Client: The target is the ribonuclease VapC from Alphaproteobacteria: MTAVLDASAALAVIFGEPGEARVRRAMNAGAAMSTVNLAEVVARLARIGRSRDEIARVRESLMAGLAFIDVDESVAVEAGLAIVVTRDHGLSLGDRICLMLAKARGVPVLTADGGMAAVADGLGVTVELIR

The starting minibinder is: NSSSSAANDGGIGYDTPEYKEAMNELKSLRLDIMSFIIIHGSNEELVKHFDLTKAVVYDKDVGYTKLRKAISKAKKFLKRITQ

Co-folded model of the target and the binder:
């Protein structure tokens, strides 16, 4: 595992948005994403009216380069504690879980969210903006 | 139907940069087809190409020649539907 993606990074690949090439390179090297961030991706696809079968195809195509990691108690606790640092930056629970998973694994986060980059030093996590 | 043993065709083995780049290219083309499905909705032809490339990507014995053929087919398909 060489990087952790948040939902915005995965969506950039799914929708062909700026920065997707960087994310694809990370996936080729073996990337990961928490199942909480997967839920955010699935929710976005469901909201735009994609069927269960279409969403299953997305999940399957991402699995070729992306491991989905369940959130354990340690990461959950750290994500909760991170609110002290992140609350003024508009970061969701999913964002905090993404950051703390990456910290626990000693790898960077790839994201399109500048708010994640802004808290990187405060949380001791490397964050790379994809655009 | 050449076997996956023809996969090391002309010395291109599974652990070479050429093979890895081809596999990554096919995976990338599958992501392009997936993106098209998500942006525009699915149809029988999109699903057919997605499933055909899936069979190649997940065949652990797939050879370089078969990878290149699958890449060529996927590229032609994507070019046709995006023009």
């Amino acid at each position: 595992m060489t990087a952790v993606l948040d939902a915005s990074a995965a969506l950039a690949v799914i929708f062909g948005e700026p920065g997707e090439a960087r994310v694809r390179r990370a996936m080729n090297a073996g990337a990961a994403m928490s199942t909480v961030n997967l839920a955010e991706v699935v929710a976005r696809l469901a909201r735009i009216g994609r069927s269960r079968d279409e969403i299953a195809r997305v999940r399957e195509s991402l699995m070729a380069g992306l491991a989905f990691i369940d959130v354990d108690e340690s990461v959950a606790v750290e994500a909760g504690l991170a609110i002290v640092v992140t609350r003024d930056h508009g970061l969701s629970l999913g964002d905090r879980i993404c950051l703390m998973l990456a910290k626990a694994r000693g790898v960077p986060v790839l994201t399109a969210d500048g708010g994640m980059a802004a808290v990187a030093d405060g949380l001791g996590v490397t964050v790379e903006l994809i655009r | 139907n050449s076997s996956s043993s023809a996969a090391n065709d002309g010395g291109i083995g599974y652990d070479t940069p050429e093979y890895k780049e081809a596999m990554n290219e096919l995976k990338s083309l599958r992501l392009d087809i997936m993106s098209f499905i998500i942006i525009h909705g699915s149809n029988e032809e999109l699903v057919k190409h997605f499933d055909l490339t899936k069979a190649v990507v997940y065949d652990k014995d797939v050879g370089y020649t078969k990878l290149r053929k699958a890449i060529s087919k996927a590229k032609k398909f994507l070019k046709r539907i995006t023009q």

Consultant: All structures and binding outcomes here are computed predictions, not measurements.

Client: The binder's His40 grazes the target's Arg50, and its Lys54 rests on Glu60. Does H40D+K54R tighten or loosen binding?

Consultant: Seemingly neither, as predicted, so the start remains the incumbent. Asp40 finds no steady partner. Arg54 forms a salt bridge with Glu60, perhaps offset by repulsion from the target's Arg57.

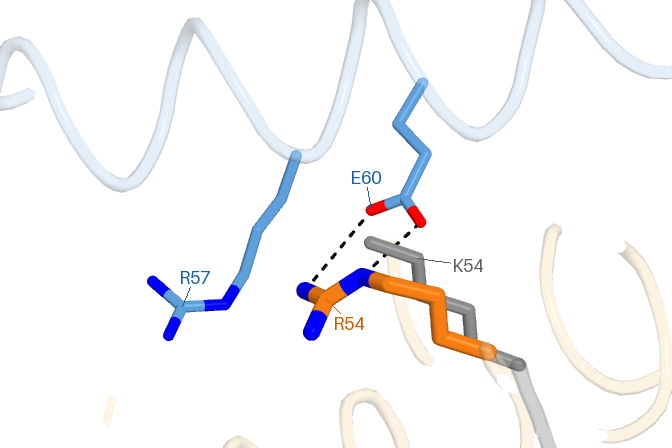
K54R beside target Arg57 and Glu60, with old side chains gray, new ones orange and target residues blue throughout. In every panel, a dashed line is a polar contact in that particular model; the text counts only contacts that most of the models share.

Client: Binder Ser28 hydrogen-bonds to target Arg24, and binder Ile39 touches Phe15 and bonds through its backbone to Arg50. What does S28T+I39L do?

Consultant: Decline, in predicted binding. No reliable pose emerges, so contacts cannot explain why these conservative mutations hurt.

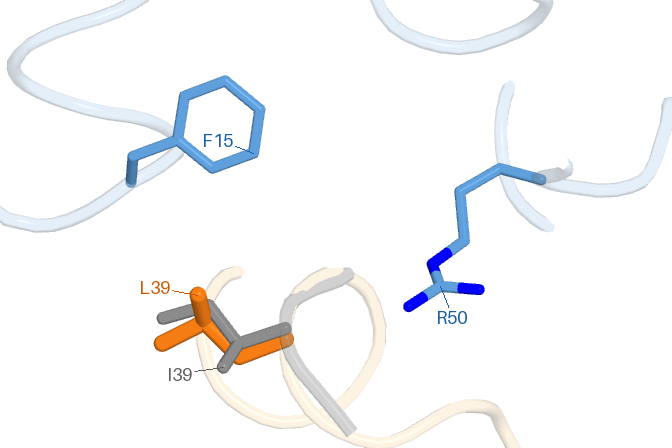
I39L with target Phe15 and Arg50.

Client: Binder Ser42 hydrogen-bonds to target Glu54, and binder Phe50 lies against Arg57. Your verdict on S42K+F50L: tighter, looser or the same?

Consultant: Looser, the prediction says, with the placement uncertain. Lysine could complement Glu54, but either its length or the missing ring may cost more.

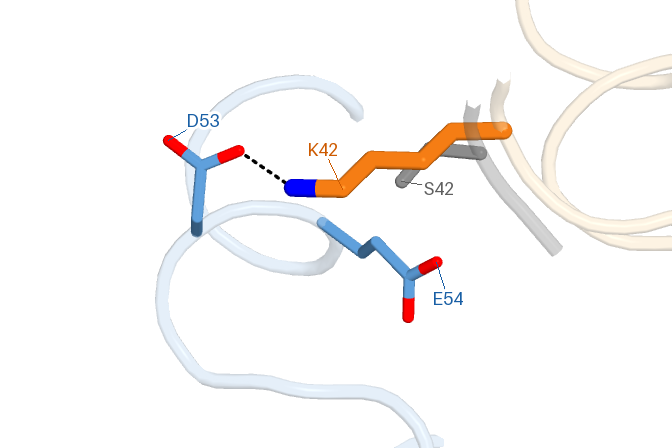
S42K with target Asp53 and Glu54.

Client: Is binding lower or higher after F50G alone, which removes that ring from the target's Arg57?

Consultant: Much lower, as modelled, with no dependable pose. Glycine offers no packing surface and may also destabilize the binder's second helix.

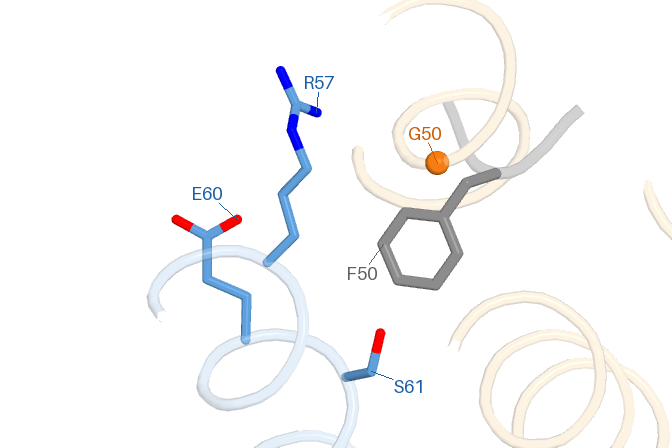
F50G with target Arg57, Glu60 and Ser61.

Client: Binder Ile38 nestles among target Ile14, Phe15, Arg50 and Val58, while binder Ser42 holds Glu54. Should I38W+S42Y bind worse than the incumbent?

Consultant: Yes, far worse in the prediction. The docking is unresolved, but two large rings plausibly overcrowd the site.

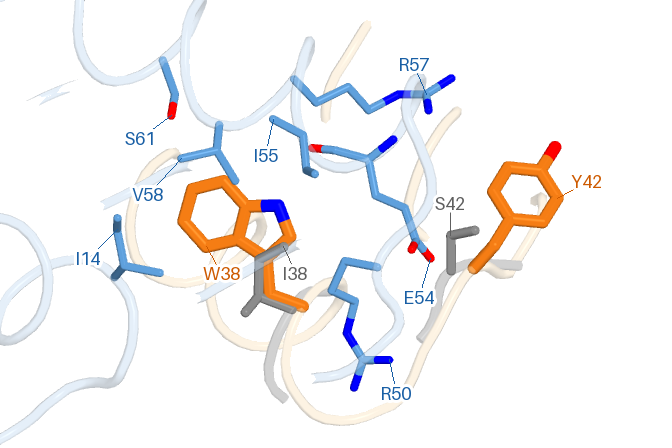
I38W+S42Y laid onto the earlier pose, near target Ile14, Arg50, Glu54 and Val58.

Client: Binder Leu31 contacts target Val13, Arg24 and Ser61, and binder Ser35 hydrogen-bonds to the backbone of Val13 and Ile14. How does L31K+S35M look?

Consultant: Very poor; predicted binding drops sharply, leaving no trustworthy pose. Lysine would bring positive charge toward Arg24, and methionine lacks serine's hydroxyl. Either could be responsible.

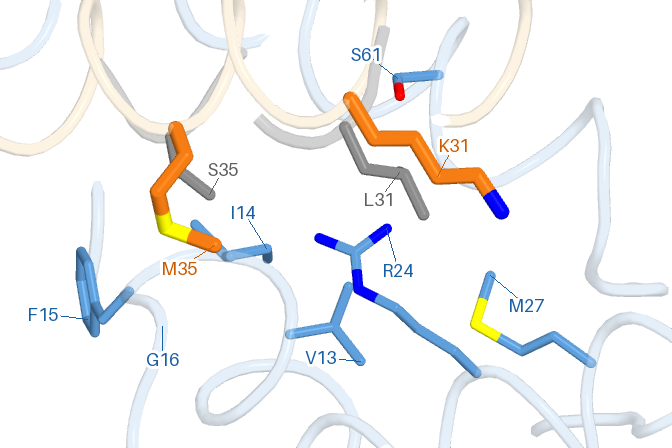
L31K+S35M with target Val13, Ile14, Arg24 and Ser61.

Client: Binder Arg30 has a salt bridge with target Glu60, and binder Phe50 leans on Arg57. Does R30D+F50L tighten or loosen binding?

Consultant: It loosens, by the look of the prediction, and the arrangement is unclear. Aspartate may repel Glu60, though losing the ring might suffice.

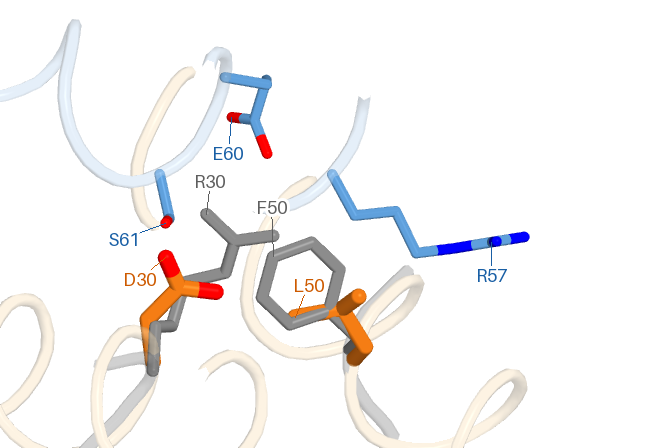
R30D+F50L laid onto the earlier pose, near target Arg57, Glu60 and Ser61.

Client: A verdict on S35L+I38V? Binder Ser35 bonds to the target's backbone, and binder Ile38 fills the patch around Ile14 and Val58.

Consultant: Decline, and a steep predicted one. Without a convincing pose, I can only suspect the missing hydroxyl, valine's shorter reach, or both.

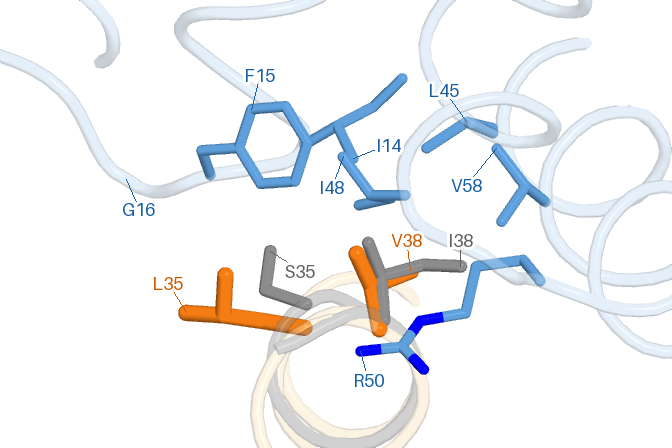
S35L+I38V with target Ile14, Phe15, Arg50 and Val58.

Client: Binder Asn1 has no lasting target contact, and binder Phe50 sits against Arg57. Your verdict on N1S+F50Y?

Consultant: Tighter, as computed, and it becomes the incumbent. Ser1 stays free, while Tyr50 keeps the packing and hydrogen-bonds to the backbone of target Arg57 and Ser61. Its hydroxyl may help, though the mutations aren't separated. Binder Arg30 loses its salt bridge.

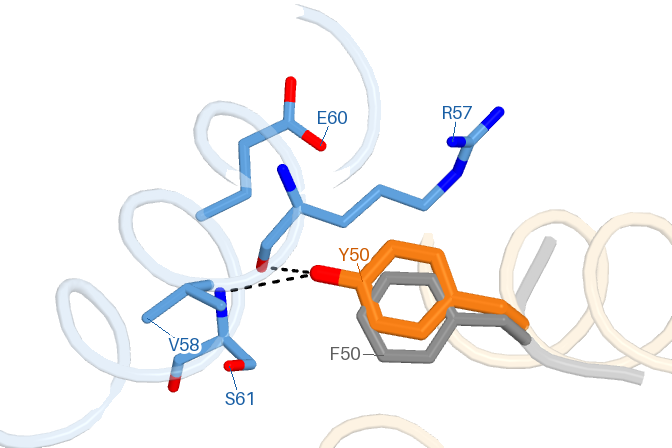
F50Y with target Arg57, Glu60 and Ser61.

Client: Binder Lys27 touches target Ala64 and bonds to its backbone, and binder Tyr50 holds Arg57 and Ser61. Is binding lower or higher after K27A+Y50K?

Consultant: Lower, in the prediction. Ala27 only brushes Ala64, Lys50 has no steady partner, and binder Lys54 loses a salt bridge to Glu60. Both mutations shed contacts, so both may contribute.

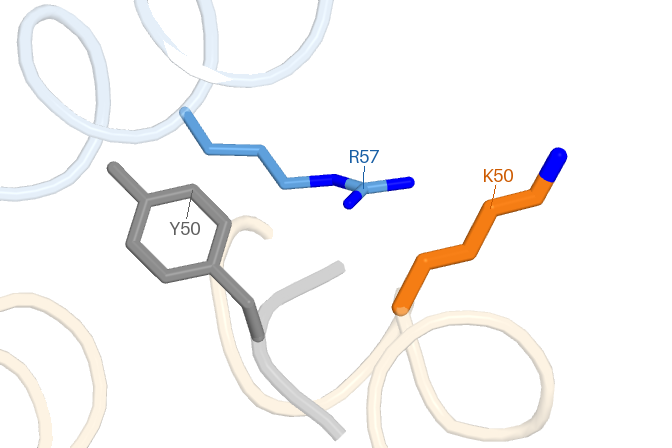
Y50K near target Arg57, with the old binder laid onto the new pose.

Client: Binder Arg30 now only skims target Glu60 and Ser61. Should R30L bind worse than the incumbent?

Consultant: No, it is predicted to bind far better, and takes over. Leu30 packs against Ser61, and neighboring Leu31 additionally reaches target Met27 and Leu62. Replacing a long, underused charged side chain with a compact nonpolar one probably lets the helix seat more snugly.

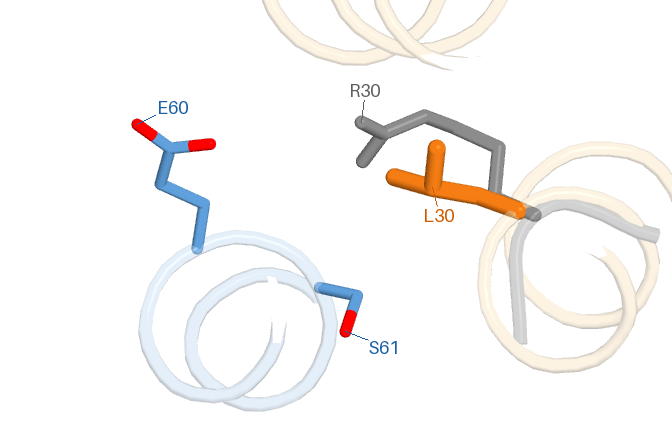
R30L with target Glu60 and Ser61.

Client: Binder Tyr58 touches target Ala64 and hydrogen-bonds to the backbone there and at Glu60. Binder Asp61 has no regular partner. How does Y58F+D61E look?

Consultant: Unremarkable, with predicted binding about unchanged, so the incumbent stays. Glu61 remains unengaged. Phe58 lies against Glu60, Met63 and Ala64, so packing may make up for the hydroxyl.

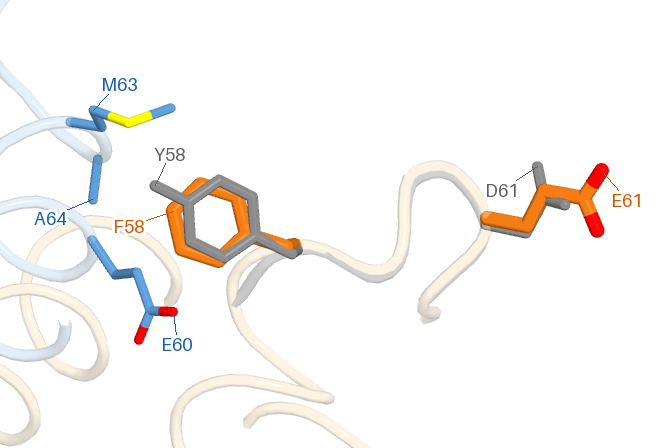
Y58F+D61E with target Glu60, Met63 and Ala64.

Client: Binder Leu52 has no steady target contact, and Tyr58 makes those backbone bonds. Does L52E+Y58F tighten or loosen binding?

Consultant: Apparently neither, as modelled, and it isn't carried forward. Glu52 stays off the target and Phe58 rests on Ala64, again suggesting the hydroxyl is dispensable.

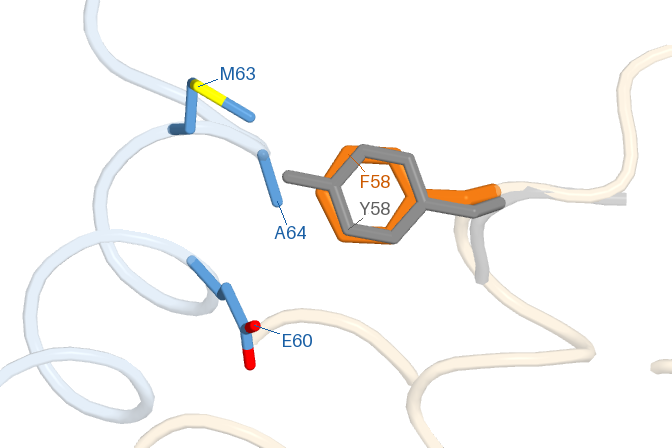
Y58F with target Glu60, Met63 and Ala64.

Client: Binder Asp32 forms a salt bridge with target Arg24, and binder Tyr50 bonds to Glu60 and Arg57's backbone. D32E+Y50K?

Consultant: Decline, a large one in the prediction, with no credible pose. Glutamate keeps the charge, so I suspect the lost tyrosine, but its extra length could also matter.

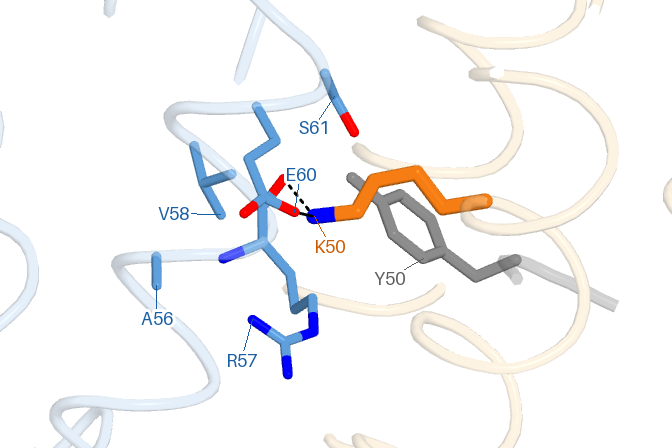
Y50K with target Arg57, Glu60 and Ser61.

Client: And your verdict on Y50R alone, replacing that same ring against the target's Arg57?

Consultant: Much looser, as computed. The binder's Arg50 puts like charge beside Arg57, while its Leu30 loses target Ser61 and its Leu31 loses Leu62. Repulsion and the missing ring probably shift the interface.

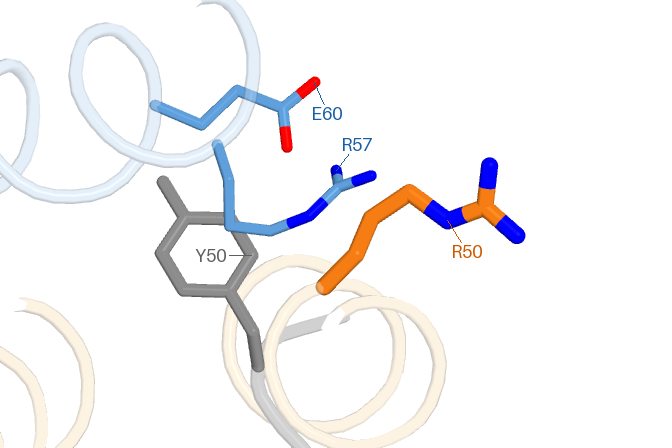
Y50R near target Arg57 and Glu60, with the old binder laid onto the new pose.

Client: Binder Met34 fits against target Ile14, Val58 and Ser61. Is binding lower or higher after M34L?

Consultant: Far lower, in the prediction. Leu34 keeps Val58 and Ser61 but trades Ile14 for Arg57, and binder Leu31 loses Met27 and Leu62. Branched leucine apparently cannot match methionine's slender, flexible reach.

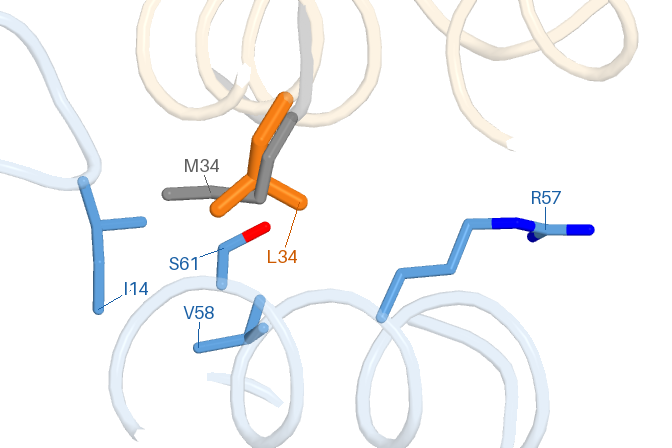
M34L with target Ile14, Arg57, Val58 and Ser61.

Client: Binder Ile37 leans on target Glu54. Should I37L bind worse than the incumbent?

Consultant: No, about the same is expected, and the incumbent stands. Leu37 leaves Glu54 and merely grazes Arg57, suggesting that the original packing contributes little.

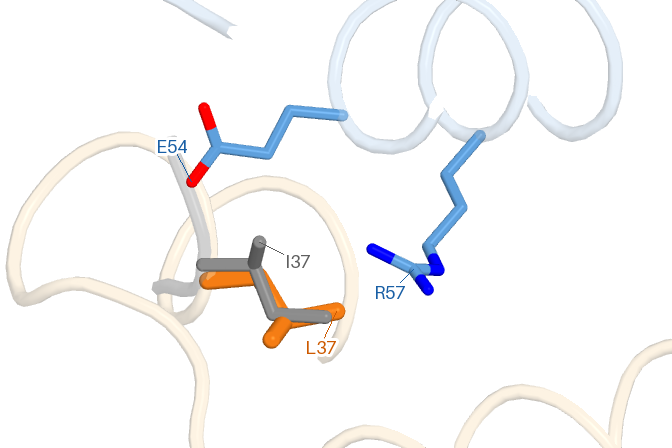
I37L with target Glu54 and Arg57.

Client: Binder Asp32 pairs with target Arg24, and binder Ile37 touches Glu54. How does D32S+I37G look?

Consultant: Promising: predicted binding improves, making this the incumbent. Ser32 hydrogen-bonds to Arg24, and Gly37 hardly meets Glu54. Binder Ser42 gains a hydrogen bond to Arg57 as binder Val47 lets go of it. Removing bulk may allow that rearrangement, but neither mutation can be credited alone.

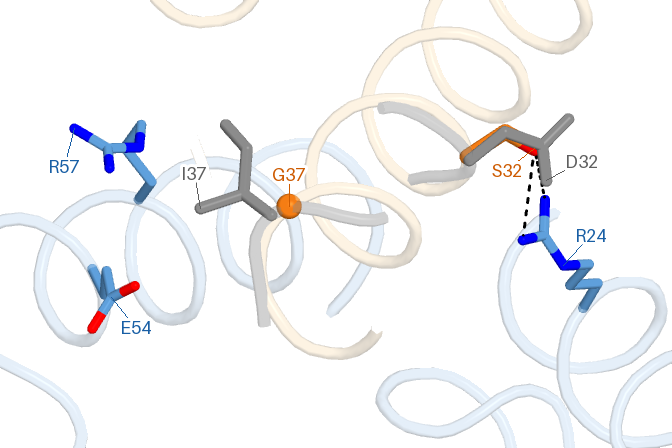
D32S+I37G with target Arg24, Glu54 and Arg57.

Client: Which design is best overall?

Consultant: This one, carrying N1S+R30L+D32S+I37G+F50Y, has a confidently modelled interface and is predicted to bind far better than the start: SSSSSAANDGGIGYDTPEYKEAMNELKSLLLSIMSFGIIHGSNEELVKHYDLTKAVVYDKDVGYTKLRKAISKAKKFLKRITQ

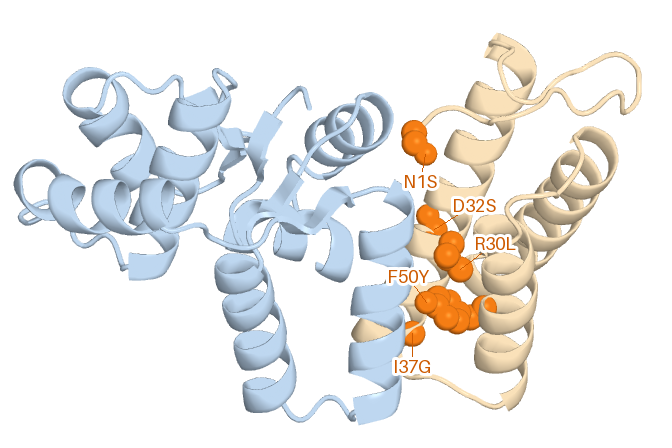
The final complex, target pale blue and binder pale orange, with side chains that differ from the start as orange spheres.

Client: What does this target want from a binder?

Consultant: The predictions favor a nonpolar face on the binder's first helix: Leu30, Leu31, Met34, Ile38 and Ile39, covering target Val13, Ile14, Phe15, Val58, Ser61 and Leu62. Leucine at 30 and methionine at 34 have the clearest support. Alongside, small polar serines at binder positions 28, 32, 35 and 42 bond to the target's Arg24, Ile14 backbone and Arg57.

On the binder's second helix, they favor a ring at 50, preferably tyrosine, against target Arg57. Position 58 accepts tyrosine or phenylalanine, and 37, on the first helix, seems to need no bulk.

They argue against glycine or positive charge at binder position 50 and leucine at 34. Less certainly, since those mutations come in pairs, avoid charge at 31, bulk at 35 or 42, and resizing Ile38.